# Shaping a minibinder against a hemerythrin-like domain

The target is a hemerythrin-like domain-containing protein from Bradyrhizobium, possibly just one domain of the full protein. Its site combines two helical surfaces with an adjoining loop, and the binder is a 64-residue minibinder that meets it with two helices.

Target sequence: MIIDLLRREHRNIDLLLTVLERELQLFERGRRPDYEVIRAIISYFKVYPEVYHHPQEDLIFAKLTLRDPDAAATVGDLAREHADGADRLRRFAEAIDGVLADRELPRQEVGRIIRDFIVKERHHMMVEERDFFPAALKALLPQDWTEVASALTDHKDPLFSEAAEETFDALRAHILRLEQEAEAERHQVKL

Starting binder: DDEARARLEALFQELFRFMKKYDDSPDDDSPEDRRARRREFRRLLDAFFDALEEYVEQEERERR

The two are predicted to dock like this:
Amino acid sequence: MIIDLLRREHRNIDLLLTVLERELQLFERGRRPDYEVIRAIISYFKVYPEVYHHPQEDLIFAKLTLRDPDAAATVGDLAREHADGADRLRRFAEAIDGVLADRELPRQEVGRIIRDFIVKERHHMMVEERDFFPAALKALLPQDWTEVASALTDHKDPLFSEAAEETFDALRAHILRLEQEAEAERHQVKL
Amino acid sequence: DDEARARLEALFQELFRFMKKYDDSPDDDSPEDRRARRREFRRLLDAFFDALEEYVEQEERERR
């Protein structure tokens, strides 16, 4: 059950990467993207993957390391991959701040930073779905899954509350709405 | 501690209510109104992010 939730969370992340890629394509063609959409996506990634999604994966990976160390070695250093992703997000956020502060940044460099973020995040999720999730499903025992679930629900942490879950769902929907508004405005200008 | 957690939870609720209200009323299309709503969204999102950083820093200090 937890793996199905993690796969759904990957689809949620990929949805916003697709929105970001649309805005990036405008930027690469010399057109102005909707920076509020981009900033909302940055804010989403600072919370949802880093604080909500990755801790669940880290708990499962610790169990995998105990149950099947060879499979864990094939998956690789998951914590390093998560830290690298956070570093890429920081560079992405800094590049956008620079553009908005009207600093003389090479546009090609900004575009490359954003594209690197998208490509690397998609690759990271693909490796998890190809290698990590199947290995965990094969190696972990029923009690391991129960212990992971219990570890996530032992505290009244605001980030794992029902309110937080509803807020993440609303935030994704709201970002999609902002993108739809941006597309509509672009179309109306040409008419 | 309890103050940082309460502030973060309150900002989750405020952000949620704002986004829900905005999304439920899409037909008000004056450019000024859309810009005002986008500014308020950013304000709430920035406040939420600030509260999150404070919460995470406090949790790290308490683990020491």

All structures here are generated by modelling, and all binding effects are predicted from those models rather than measured. Each round substitutes binder residues in the parent sequence, the best design up to that point.

## Around the target's His174 and Glu181

Round 1 combines Y22A and D23W, a change that seems to hurt predicted binding badly. In the parent sequence, binder Tyr22 hydrogen-bonds to target Glu181, and binder Asp23 to target His174. The variant cannot be placed reliably. Removing a ring and crowding a polar position are both plausible causes.

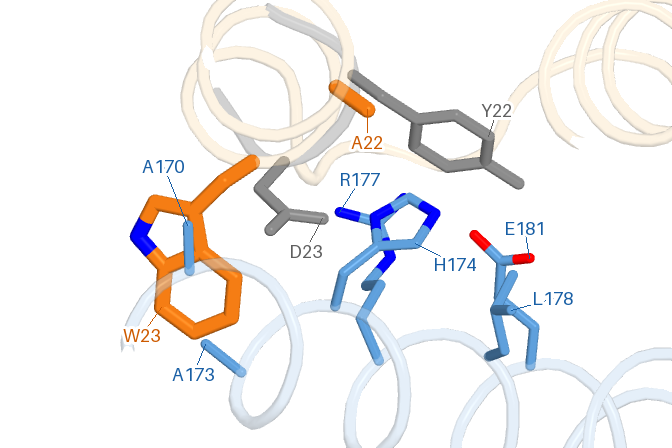
Y22A and D23W laid onto the parent pose near target His174, Arg177 and Glu181, with old side chains gray, new ones orange and target residues blue. The close-ups each come from a single predicted structure, whose polar contacts are dashed; the description keeps to bonds found in a majority of the models.

In round 2, the predicted effect of D23E with R38L is strongly detrimental. Binder Arg38 forms salt bridges with target Asp34 and Glu181 and a hydrogen bond to the Leu178 backbone, none of which leucine can supply. That loss is a likely cause, but Asp23 is lengthened too, and the model settles on no clear arrangement.

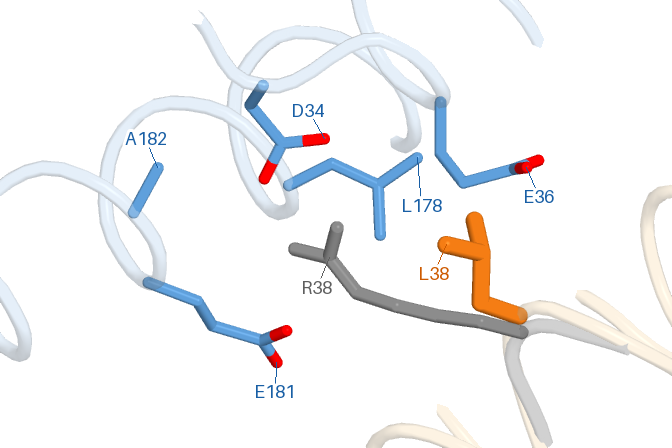
R38L laid onto the parent pose near target Asp34, Leu178 and Glu181.

Round 3 pairs M19A with F48Y, and the predicted consequence is greatly weakened binding. Binder Met19 lies against target Ala170, Leu171 and His174, while binder Phe48 touches target Val47. The variant's placement is uncertain. Alanine may leave a hollow, or the added hydroxyl may suit its nonpolar surroundings poorly.

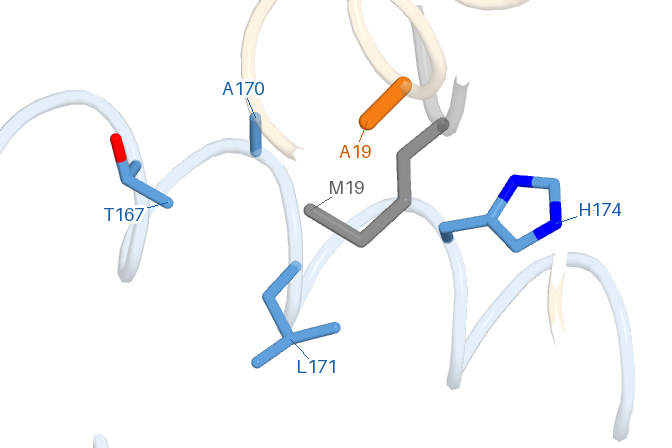
M19A beside target Ala170, Leu171 and His174.

Round 4 brings R34Y and R38Y, after which predicted affinity is sharply reduced. Binder Arg34 pairs with target Glu185, next to the salt bridges of Arg38. No dependable complex emerges with the tyrosines, suggesting that this acidic patch needs positive charge.

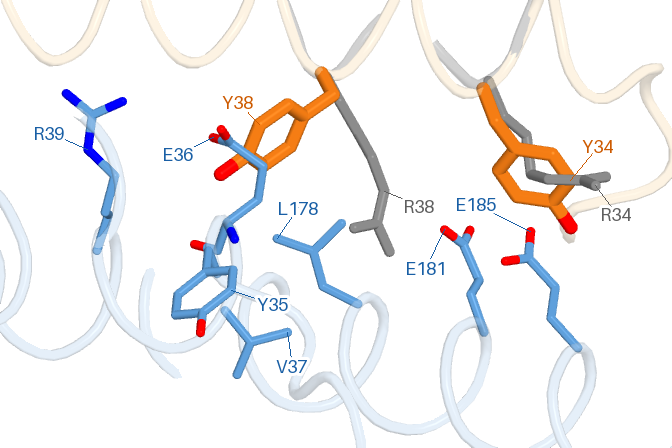
R34Y and R38Y laid onto the parent pose near target Glu36, Glu181 and Glu185.

## Along both binder helices

Round 5's Y55L variant is predicted to bind the target worse. Binder Tyr55 hydrogen-bonds to target Asp157 and rests against Pro158, whereas leucine keeps no lasting contact. Binder Phe48 newly reaches target Leu159, apparently without compensating. Tyrosine's reach and hydroxyl both seem useful at this loop.

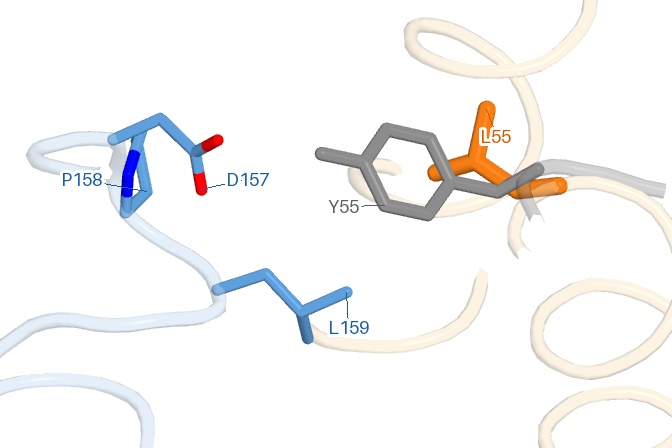
Y55L beside target Asp157, Pro158 and Leu159.

Round 6, F16L with R38E, seems to hurt in the predictions. Binder Phe16 covers target Glu166, Thr167 and Ala170, but leucine reaches only Glu166. Binder Glu38 gives up arginine's salt bridges and sits near target Glu36, a like charge. Binder Asp23 also loses its hydrogen bonds, so the damage may have several sources.

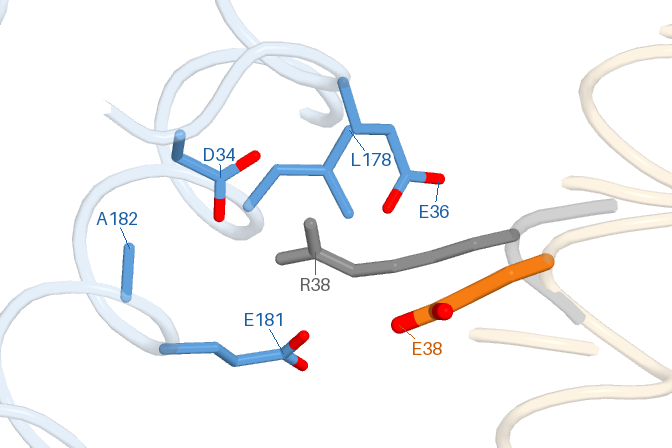
R38E near target Asp34, Glu36 and Glu181.

In round 7, the computed effect of F41K is severely detrimental. Binder Phe41 nestles among target Ala40, Leu171, His174 and Leu178, bridging the two helical surfaces. With lysine, no convincing binding arrangement is found, probably because a charge replaces a ring in a largely hydrophobic pocket.

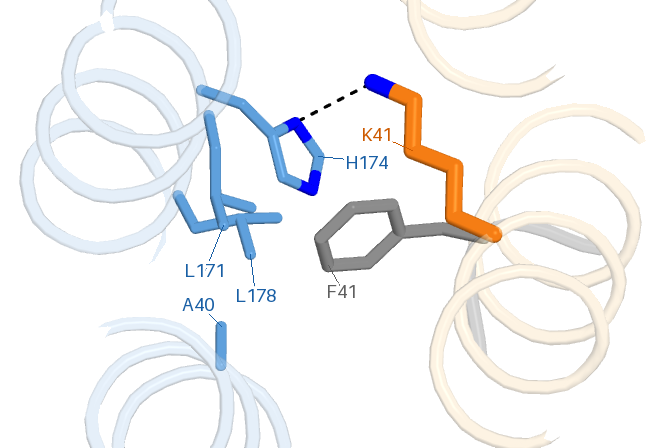
F41K among target Ala40, Leu171, His174 and Leu178.

Round 8 joins F16S to R34Y, with much weaker binding as the predicted consequence. Serine is too small to cover the target surface under binder Phe16, and tyrosine cannot reproduce binder Arg34's salt bridge to target Glu185. The complex is poorly defined, and either loss could be responsible.

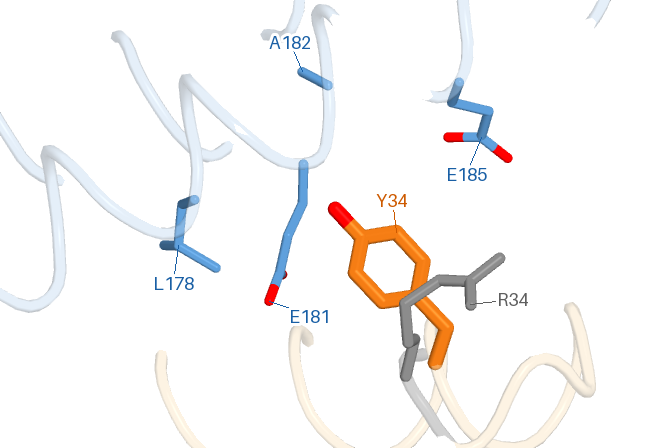
R34Y near target Glu181 and Glu185.

After L15F and Y22Q in round 9, modelled affinity is reduced. Binder Phe15 meets target Thr167 more fully than leucine does. However, binder Gln22 only grazes target Arg177, giving up tyrosine's contacts with His174 and Glu181. Binder Phe16, Met19 and Asp23 also lose contacts, which may outweigh the local gain.

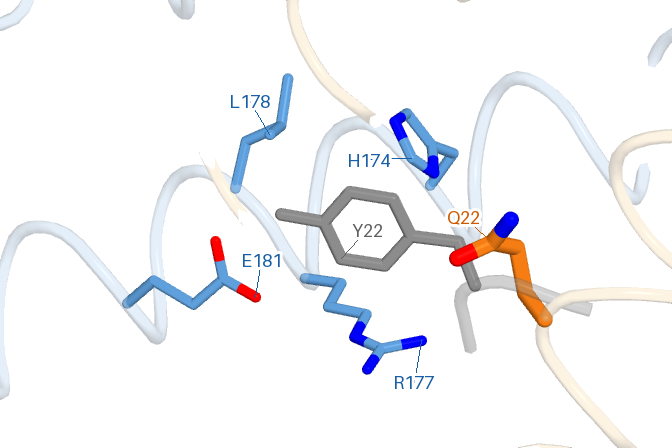
Y22Q near target His174, Arg177 and Glu181.

Round 10's D46E variant is expected to bind far worse. Binder Asp46 only brushes target Arg39, and glutamate keeps its charge, yet the variant has no trustworthy placement. The contacts do not explain this result.

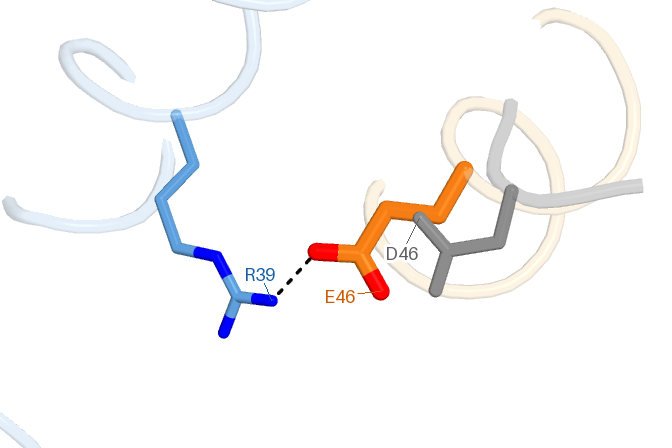
D46E beside target Arg39.

## The target's Asp157 loop and neighbouring helices

Round 11's E59K change seems to help predicted binding. Binder Glu59 has no persistent partner, while lysine forms a salt bridge with target Asp157. Reversing the charge appears to turn an idle position into a complement for the acidic loop. E59K enters the parent sequence.

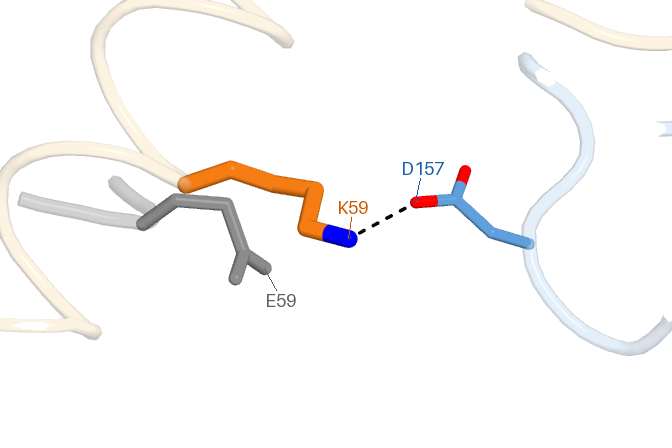
E59K beside target Asp157.

In round 12, the predicted effect of D23S with L52N is strongly detrimental. Binder Asp23 now has a salt bridge to target Arg177, and binder Leu52 sits against target Val47 and Leu159. Serine lacks the charge, and asparagine brings a polar amide to a greasy patch. Either could explain why the model cannot seat the variant.

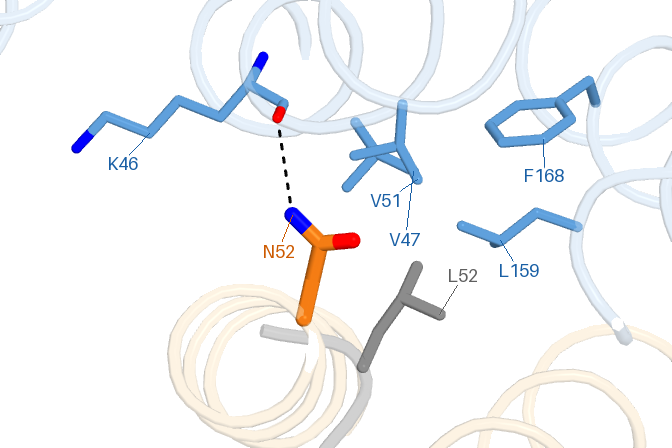
L52N among target Val47, Val51, Leu159 and Phe168.

Round 13 combines R5T and R42H, and the computed consequence is weakened binding. Binder Thr5 still touches target Pro158. Binder His42 trades arginine's salt bridge with target Glu36 for a hydrogen bond to its backbone, and binder Lys59 loses its bridge to Asp157. These lost charge pairs may outweigh relief from the repulsion between binder Arg42 and target Arg39.

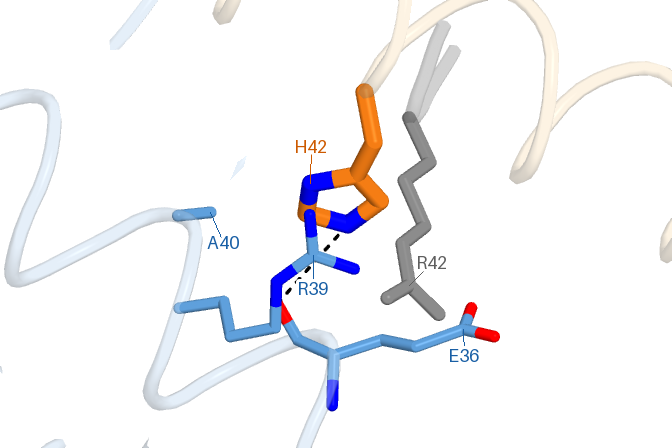
R42H beside target Glu36, Arg39 and Ala40.

After E9I and F12T in round 14, predicted affinity is improved. Binder Glu9 only skims target Pro158, whereas isoleucine settles against it. Binder Thr12 keeps phenylalanine's contact with target Thr167, drops the backbone hydrogen bond, and touches Ala163 instead of Ala164. Better nonpolar cover of the proline may help, though neither substitution is tested alone. Both join the parent sequence.

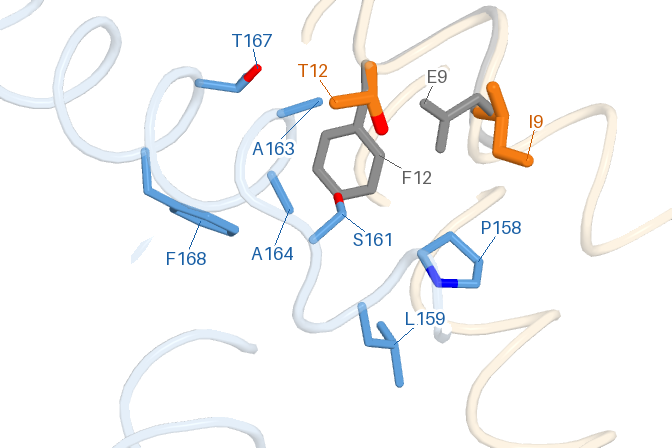
E9I and F12T near target Pro158, Ala163 and Thr167.

Round 15's variant, R5I with E53S, is predicted to bind worse. Binder Ile5 retains contact with target Pro158 but loses arginine's hydrogen bond to the Lys156 backbone. Binder Ser53 no longer reaches target Val47, and binder Leu8 and Leu15 lose contacts too. The shorter side chains may loosen the fit.

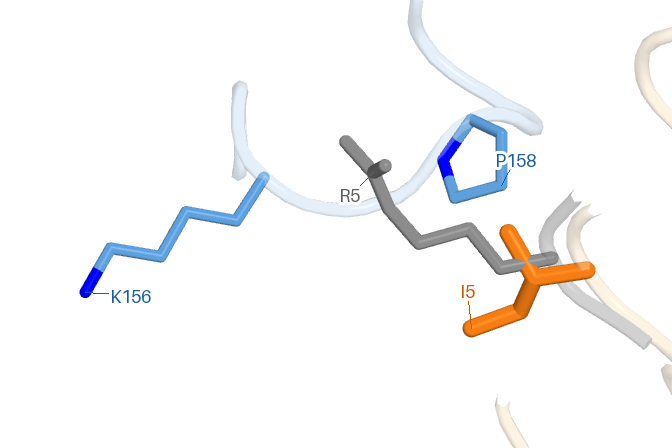
R5I beside target Lys156 and Pro158.

Round 16, F16Y with F49V, seems to help modelled binding. Binder Tyr16 preserves the ring contacts with target Glu166, Thr167 and Ala170. Binder Val49 keeps target Val47 but relinquishes Ser43, Phe168 and Leu171. Elsewhere, binder Val56 gains target Val51, while binder Tyr22 loses target Leu178. The smaller residue may let the helix settle differently, but the contacts do not single out a cause. Both substitutions are kept.

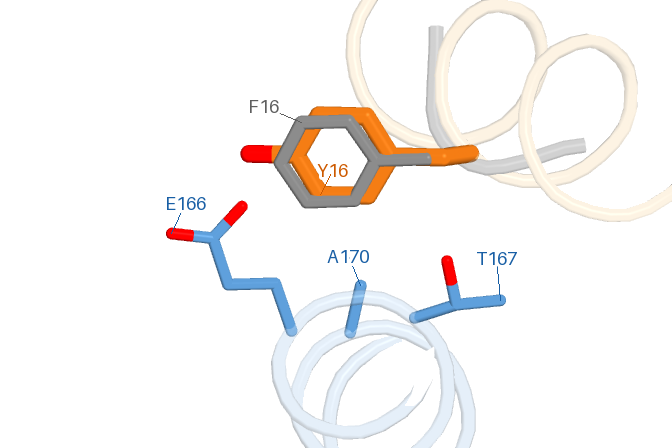
F16Y beside target Glu166, Thr167 and Ala170.

## The whole interface

The best design carries E9I, F12T, F16Y, F49V and E59K. It is predicted to bind far better than the starting binder, and its interface is modelled with confidence.

Final binder: DDEARARLIALTQELYRFMKKYDDSPDDDSPEDRRARRREFRRLLDAFVDALEEYVEQKERERR

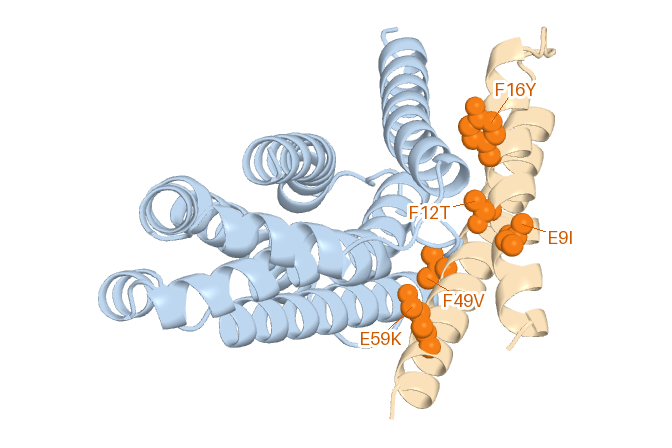
The final complex, with the target pale blue, the binder pale orange and side chains that differ from the start as orange spheres.

The predictions favor a hydrophobic centre. Binder Phe41 fills the pocket by target Leu171 and Leu178, supported by Met19 and Leu45, while binder Leu52 covers target Val47 and Leu159. Rings appear suitable at binder positions 16 and 22, whereas threonine at 12 and valine at 49 suffice.

Around that centre, they favor complementary charges: binder Arg34 and Arg38 for target Glu185, Asp34 and Glu181, binder Arg42 for target Glu36, and binder Asp23 for target Arg177. At the target's loop, the preferred binder residues are Lys59 and Tyr55 for Asp157, Ile9 for Pro158, and Arg5 for the Lys156 backbone.

They argue against lysine at binder position 41, leucine at 55 and, for unclear reasons, glutamate at 46, each tested alone. Removing the interface arginines, shrinking Met19 or making position 52 polar also looks unfavorable, though that evidence comes only from paired substitutions.